Interviewer: The target is a CBS domain-containing protein from Actinomycetes: MRARDLAVPFPTITVATSVLEAARLLAGHNLPGLIVVDAAGCPVTVLPGTQVLRLVIPGYCREDPTLARMIDEPSADMFLRGAEGRTVADLLPSERPEPPVVAPEATVLEVAAVMAQKRSPLVAVAPPRRPMVGGITLDALLDRMLAA

The starting binder is this nanobody: QVQLVESGGGSVQAGGSLRLSCAASGYTDSLYTMGWFRQAPGKEREGVAALLTGRDFKYYADSVKGRFTVSLDNAKNTVYLQMNSLKPEDTALYYCAASEHNVLALNDPLVKYYWGQGTQVTVSA

Predicted structure:
């Protein structure tokens, strides 16, 4: 069994997707993360769900969550409104590690190894420099491995 | 290539319902996202709802969430928009759209769509 056999259609976003739309997509379907593609549909990165949260909360709250207790609800609403004009591109680092992407011919063990090494609950399946074929979640991978 | 044909538009009073249909034909094998956009007079076209064709992933604009439902009949390559509790501000020309991308976000400028001709929806107060 190869990665192409495990891959399923998986929603993507681009670097031009608004941060708020990305967060709504993640939450609306209980996704483990989001796959970011370029205009050609090629994977650029994968954002685990907690990484998407880092895009919408103030930096000082990420470093010390207890500081969020000092923010009243109207002020918290202003932070969320401040994110309305931002895109995924605005918040991605300029230098990124190689994304968790596997080739369609990758073995099941190879997929598991990439997820573990990258600490990602999700990998994109794509040929080199080609559009994404689909995604593999950690849950789907474990279900396949444990059913044997 | 890909042809999208909408139907089901019309006039209705506020609180009413309409169901839009969009039949896709041609080379549809690589259409991964289908959905609906609308354009009211004097405004920019905006995304309303979209789904992935291969799985039950759906996304809605905040202004329609809970009132509109997008669905797909794979056997007929037809996407539907069920519009309930219609309001005058829903008045617009509604366009069917399809993409070879798996991008489900609405209003993303990098996504290229095939477009239908549009069907008018008018909601009276």
């Amino acid at each position: 069994m190869r990665a192409r056999d495990l891959a399923v259609p998986f929603p993507t976003i681009t670097v031009a997707t608004s941060v708020l739309e990305a967060a709504r997509l993640l939450a609306g379907h209980n996704l483990p993360g989001l796959i970011v593609v370029d205009a050609a549909g090629c994977p650029v990165t994968v954002l685990p769900g907690t990484q998407v949260l880092r895009l919408v909360i103030p930096g000082y709250c990420r470093e010390d969550p207890t500081l969020a207790r000092m923010i009243d609800e109207p002020s918290a609403d202003m932070f969320l409104r401040g994110a309305e004009g931002r895109t995924v591109a605005d918040l991605l680092p300029s230098e990124r590690p190689e994304p968790p992407v596997v080739a369609p011919e990758a073995t099941v063990l190879e997929v598991a190894a990439v997820m573990a090494q990258k600490r990602s609950p999700l990998v994109a399946v794509a040929p080199p420099r080609r559009p994404m074929v689909g995604g593999i979640t950690l849950d789907a991978l474990l279900d396949r491995m444990l059913a044997a | 290539q890909v042809q999208l044909v909408e139907s089901g538009g019309g006039s209705v009073q506020a609180g009413g319902s309409l169901r839009l249909s969009c039949a896709a034909s041609g080379y549809t094998d690589s259409l991964y996202t289908m959905g609906w956009f609308r354009q009211a007079p004097g405004k920019e076209r905006e995304g309303v709802a979209a789904l992935l064709t291969g799985r039950d992933f759906k996304y809605y604009a905040d202004s329609v969430k809970g009132r509109f439902t997008v669905s797909l009949d794979n056997a007929k390559n037809t996407v539907y928009l069920q519009m309930n509790s219609l309001k005058p501000e829903d008045t617009a020309l509604y366009y069917c759209a399809a993409s070879e991308h798996n991008v489900l976000a609405l209003n993303d400028p990098l996504v290229k769509y095939y477009w239908g001709q549009g069907t008018q929806v008018t909601v009276s107060a």

How does it sit?

Designer: All structures and binding effects here are model predictions, not experimental findings. Numbering is sequential along each chain. The binder's CDR2 covers target Val8 to Pro11 and a helix bearing Glu21, Arg24, Leu25 and His29. CDR3 follows target Thr12 to Thr17, also reaching Glu21 and Ala39. Framework Asp62 forms a salt bridge with target Arg24.

Interviewer: Is the binder's predicted hold weaker or stronger with p.Asp108Gln and p.Pro109Ile?

Designer: Far weaker, most likely. Asp108 hydrogen-bonds to target Thr14 and Thr17, and Pro109 rests on target Ala16. The variant has no reliable pose, and neither swap can be singled out.

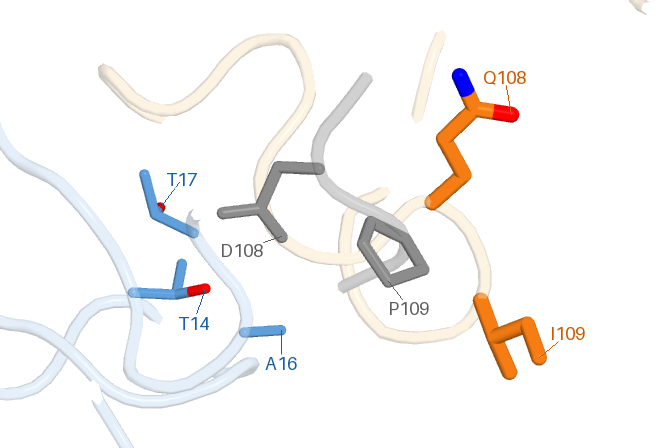
p.Asp108Gln and p.Pro109Ile overlaid on the earlier pose, with old side chains gray, new ones orange and target Thr14, Ala16 and Thr17 blue. Only one of the repeated predictions is pictured each time, with dashes for its possible hydrogen bonds; a bond that most other predictions lack is treated as absent in the text.

Interviewer: Predict the consequence of p.His101Trp for engagement.

Designer: Probably much weaker engagement. His101 lies against target Ala39 and Ala40, hydrogen-bonding to the Ala39 backbone. Tryptophan leaves the pose uncertain, perhaps because it is too bulky.

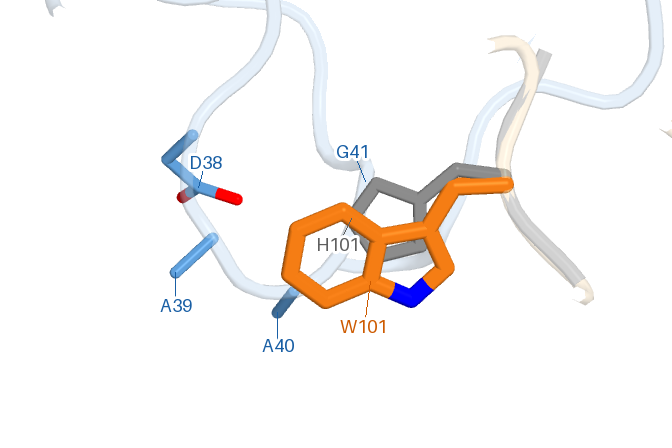
p.His101Trp overlaid on the earlier pose, beside target Asp38 to Gly41.

Interviewer: Would you expect p.Arg55Gly to destabilise the complex?

Designer: No, it is likely stabilised, and this becomes the current lead. Arg55 leans on target Val8 and Pro9, whereas glycine only grazes Pro9. Contacts don't explain the gain, though a long, charged side chain may suit that nonpolar patch poorly.

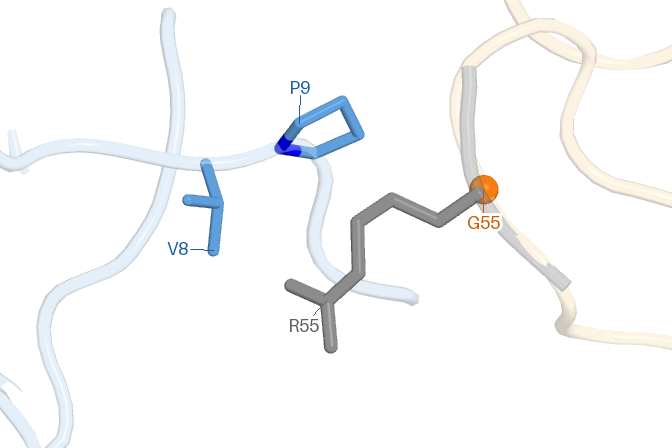
p.Arg55Gly beside target Val8 and Pro9.

Interviewer: Are p.Gly54Met and p.Pro109Glu bad news for predicted binding?

Designer: The prediction is neutral, so neither is kept. Methionine settles on target Pro9, which glycine hardly reaches, while glutamate loosens the contact with target Ala16. Binder Leu52 also loses target Phe10. Gains and losses may cancel.

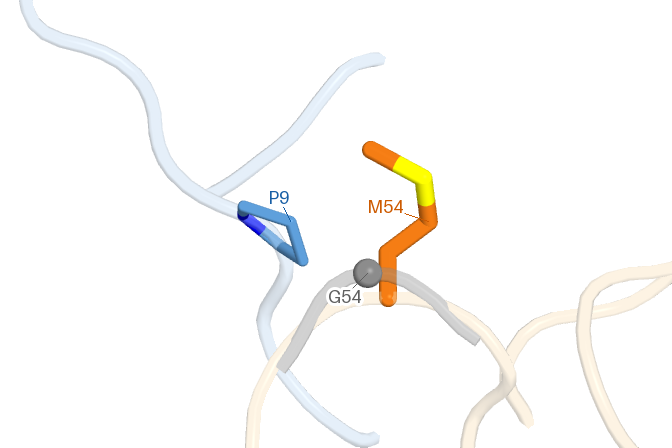
p.Gly54Met beside target Pro9.

Interviewer: After p.His101Asn, is the binder expected to attach better?

Designer: No, it is predicted to attach about as before. In the current lead, histidine contacts target Ala40 and Gly41; asparagine merely brushes Ala39. The histidine's contacts appear dispensable.

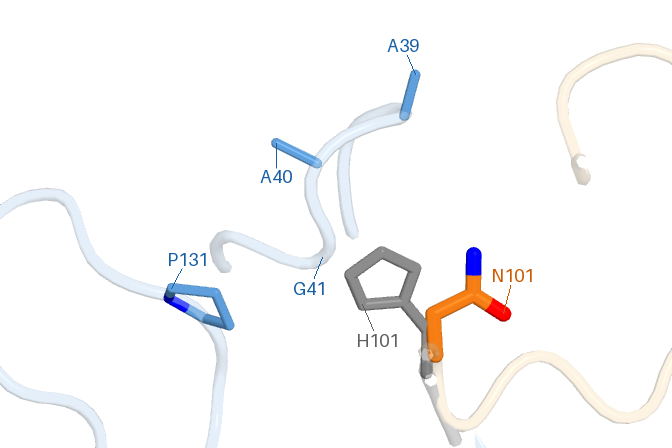
p.His101Asn near target Ala39, Ala40 and Gly41.

Interviewer: Is predicted binding weaker or stronger with p.His101Leu?

Designer: Stronger, most likely, and this variant becomes the current lead. Leucine trades target Ala40 and Gly41 for Ala39, and binder Asn102 gains a hydrogen bond to the target's Phe10 backbone. A medium, nonpolar side chain may suit this alanine-bearing loop better than polar asparagine or bulky tryptophan.

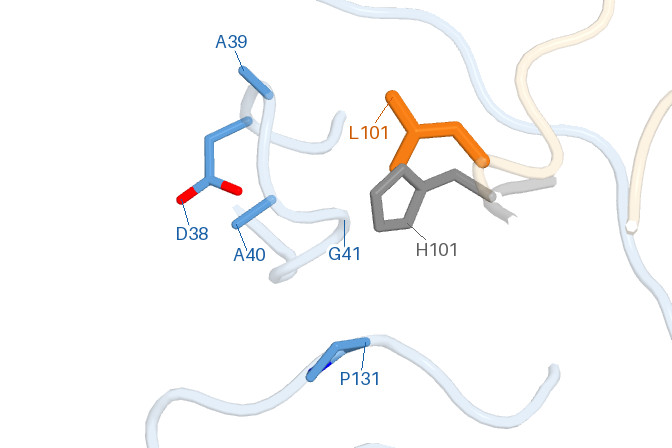
p.His101Leu beside target Asp38 to Gly41.

Interviewer: What are p.Leu106Ile and p.Asn107Asp predicted to do to engagement?

Designer: They probably weaken it greatly. Both original residues hydrogen-bond through their backbones to target Glu21. Those bonds disappear, and aspartate puts a negative charge near the glutamate. Repulsion is plausible, but the swaps aren't separated.

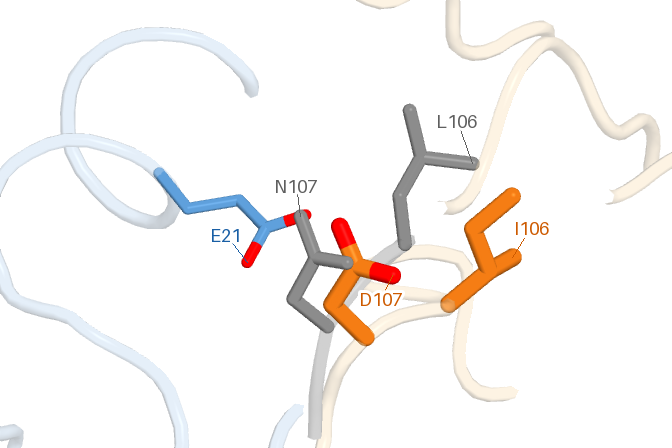
p.Leu106Ile and p.Asn107Asp beside target Glu21.

Interviewer: Would you expect p.Leu110Gly to destabilise the complex?

Designer: Yes, it is likely much less stable. Leucine covers target Thr14 and Ala16, while glycine scarcely reaches Ala16. That nonpolar cover seems important.

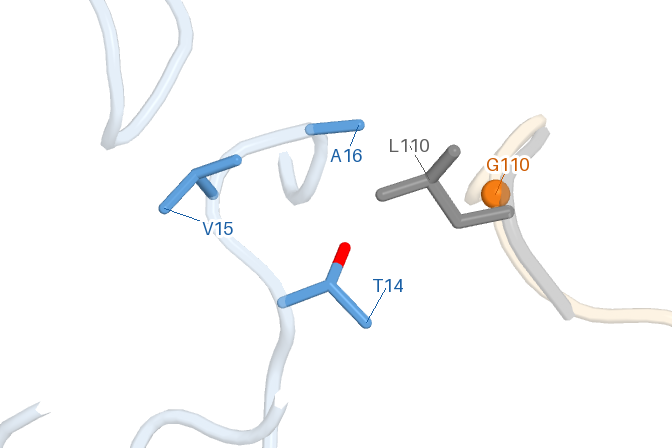
p.Leu110Gly beside target Thr14, Val15 and Ala16.

Interviewer: Is p.Phe57Met bad news?

Designer: Yes, predicted binding suffers badly. Methionine still meets target Pro11 and His29, but binder Tyr59, Leu101 and Asn102 lose contacts. A rigid, flat ring may seat the binder better than a flexible chain.

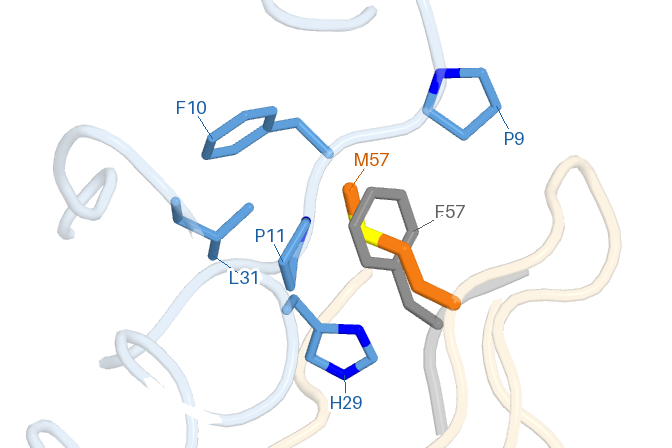
p.Phe57Met near target Pro11, His29 and Leu31.

Interviewer: Is the binder predicted to attach better with p.Tyr59Lys?

Designer: No, far less well in the model. Tyrosine spans target Glu21, Arg24 and Leu25, whereas lysine contacts only Glu21. A thin, positive side chain presumably covers this helix poorly, especially near an arginine.

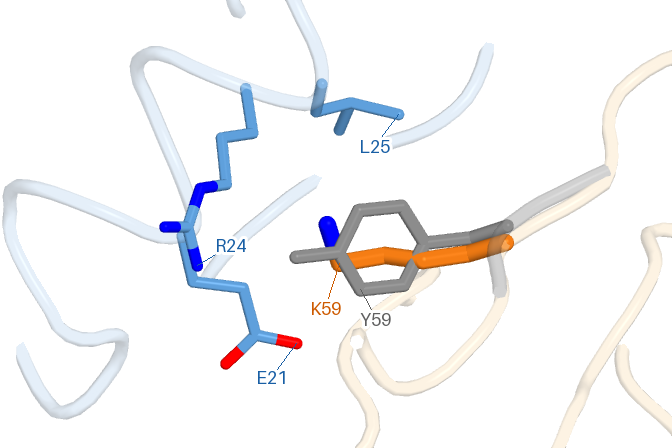
p.Tyr59Lys beside target Glu21, Arg24 and Leu25.

Interviewer: Is p.Asn102Gln expected to make a weaker binder or a stronger one?

Designer: Probably neither, so the current lead stays. Glutamine preserves the hydrogen bonds to the target's Phe10 backbone and Thr12. Those to Thr12 use the binder's backbone, which may explain the tolerance.

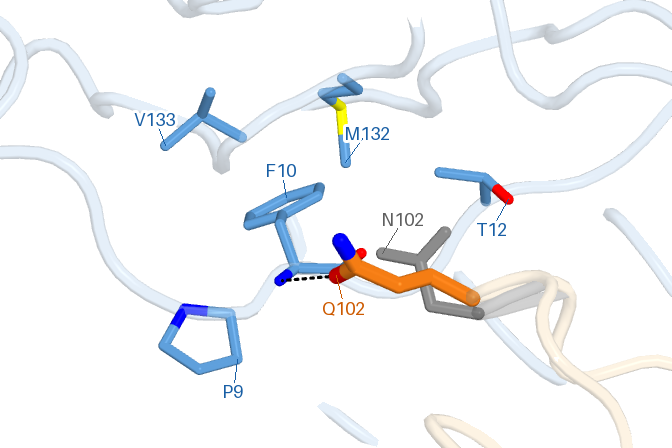
p.Asn102Gln near target Phe10, Thr12 and Met132.

Interviewer: Predict the effect of p.Pro109Phe on engagement.

Designer: Probably far weaker engagement. Proline sits on target Ala16; with phenylalanine, no dependable pose emerges. Glutamate was tolerated here alongside another swap, so hydrophobic bulk may matter more than losing proline.

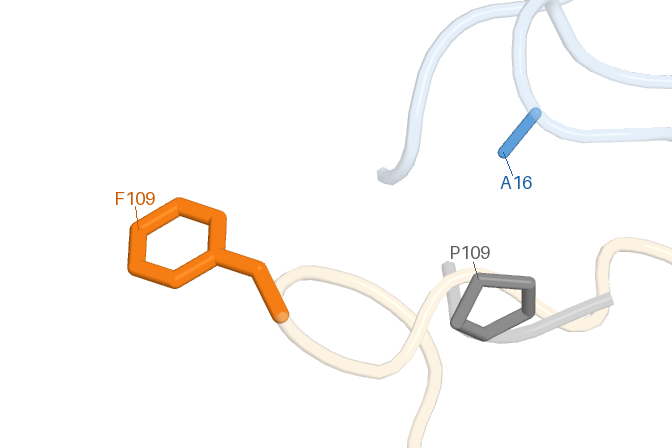
p.Pro109Phe overlaid on the earlier pose, beside target Ala16.

Interviewer: Would p.Leu52Phe destabilise the modelled complex?

Designer: Yes, that is the prediction. Leucine lies on target Phe10 and Pro11, but the ring shifts to Pro9. Binder Val103 and Leu104 lose their backbone hydrogen bonds to target Thr12, suggesting that the larger residue displaces CDR3.

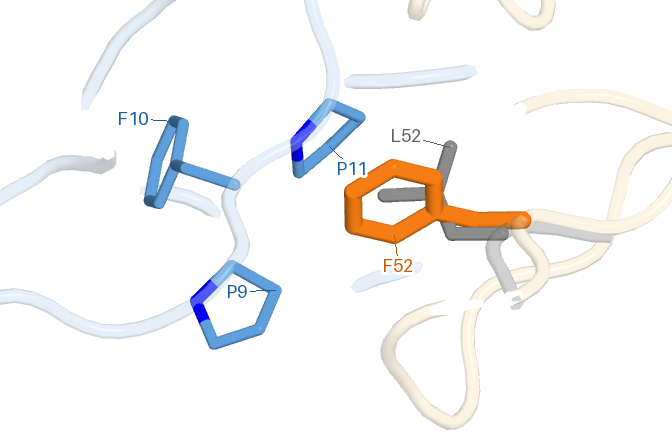
p.Leu52Phe beside target Pro9, Phe10 and Pro11.

Interviewer: Are p.Asn102Lys and p.Asp108Glu bad news?

Designer: No, they are predicted to be neutral and aren't kept. Lysine retains the bonds to target Thr12 and exchanges a bond to the Phe10 backbone for one to the Met132 backbone. Glutamate loses target Ala16 but still hydrogen-bonds to Thr14 and Thr17, which may be what counts.

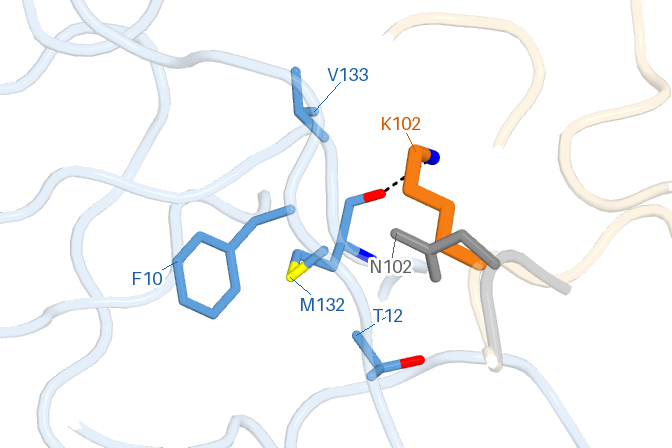
p.Asn102Lys near target Phe10, Thr12 and Met132.

Interviewer: With p.Asn102Tyr and p.Val103Asn, is the binder expected to attach better?

Designer: Yes, better in the model, giving a new current lead. Tyrosine gives up the bond to target Phe10 but keeps backbone pairing with Thr12, nestles against Pro9, Thr12 and Met132, and hydrogen-bonds to the Val133 backbone. Asn103 largely abandons valine's contacts with target Thr12 to Thr14. The ring's wider reach could explain the gain, but neither swap is tested alone.

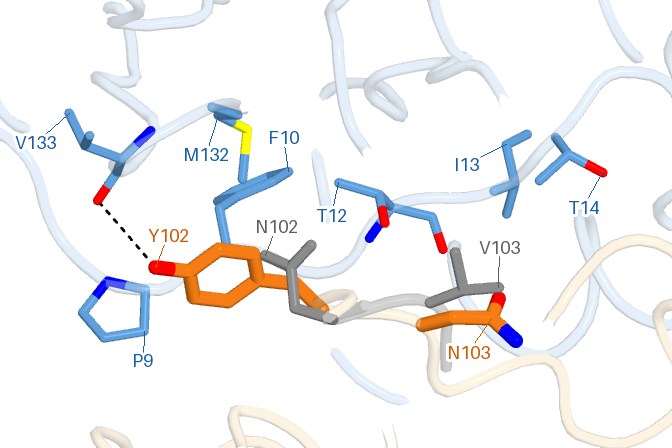
p.Asn102Tyr and p.Val103Asn among target Pro9, Thr12, Ile13, Met132 and Val133.

Interviewer: On this current lead, does p.Leu110Gly make predicted binding weaker or stronger?

Designer: Weaker, most likely. Leucine's cover of target Thr14 and Ala16 shrinks to a graze. Binder Asp108 also loses target Ala16, and binder Asn107 loses a hydrogen bond to target Glu21, so leucine may brace its neighbours.

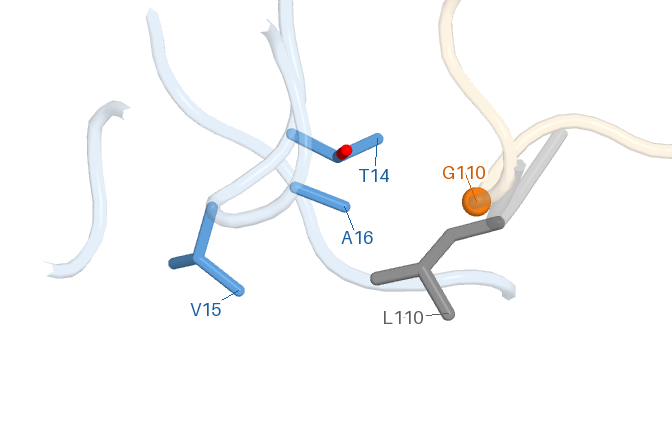
p.Leu110Gly beside target Thr14 to Ala16.

Interviewer: What do p.Phe57Met and p.Leu110Gly together mean for predicted engagement?

Designer: Probably much weaker engagement. Methionine keeps target Pro11, His29 and Leu31 but loses Phe10, and glycine again only skims target Thr14 and Ala16. Binder Asp62 loses its salt bridge to target Arg24. Each swap is also unfavourable alone.

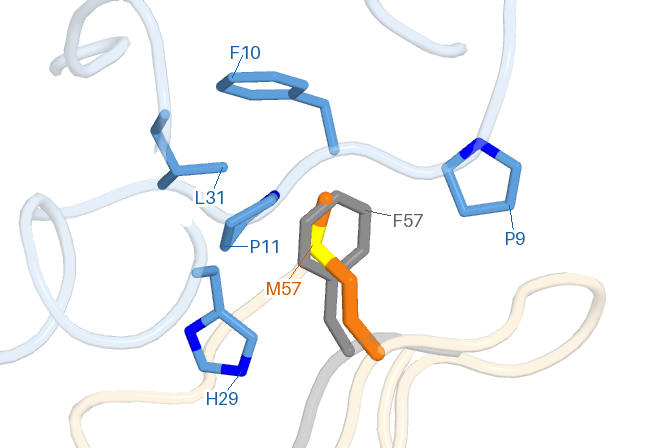
p.Phe57Met near target Phe10, Pro11, His29 and Leu31.

Interviewer: Which design is best overall?

Designer: The one from step 15, carrying p.Arg55Gly, p.His101Leu, p.Asn102Tyr and p.Val103Asn. It is predicted to bind far better than the start, with a confidently modelled interface.

Its sequence is: QVQLVESGGGSVQAGGSLRLSCAASGYTDSLYTMGWFRQAPGKEREGVAALLTGGDFKYYADSVKGRFTVSLDNAKNTVYLQMNSLKPEDTALYYCAASELYNLALNDPLVKYYWGQGTQVTVSA

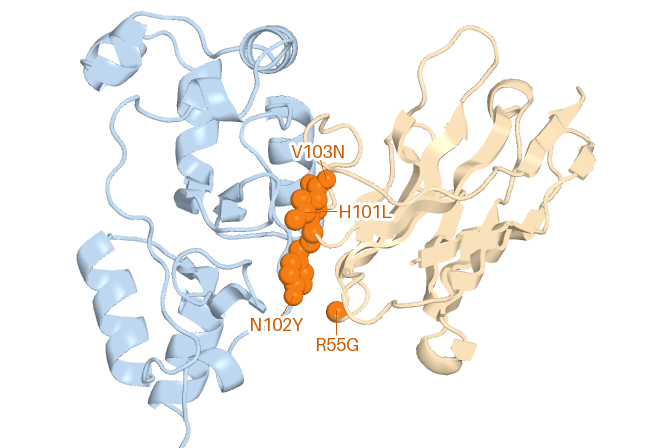
The final complex, with the target pale blue, the binder pale orange and side chains that differ from the start as orange spheres.

Interviewer: What does this target want from a binder?

Designer: The predictions favor nonpolar cover combined with backbone hydrogen bonds. In the binder's CDR2, that means leucine at 52 and an aromatic ring at 57 over target Phe10 and Pro11, tyrosine at 59 against the helix, and glycine rather than arginine at 55. Framework Asp62 pairs with target Arg24.

In CDR3, they favor leucine at 101 and backbone pairing of 102 with target Thr12, ideally with Tyr102 accompanied by Asn103. Binder residues 106 and 107 should keep their backbone bonds to target Glu21. An acidic residue at 108 suits target Thr14 and Thr17, while Pro109 and Leu110 cover target Ala16.

They disfavor large rings at binder positions 52, 101 and 109, replacing the rings at 57 and 59 with flexible chains, stripping the side chain from 110, and probably placing negative charge next to target Glu21.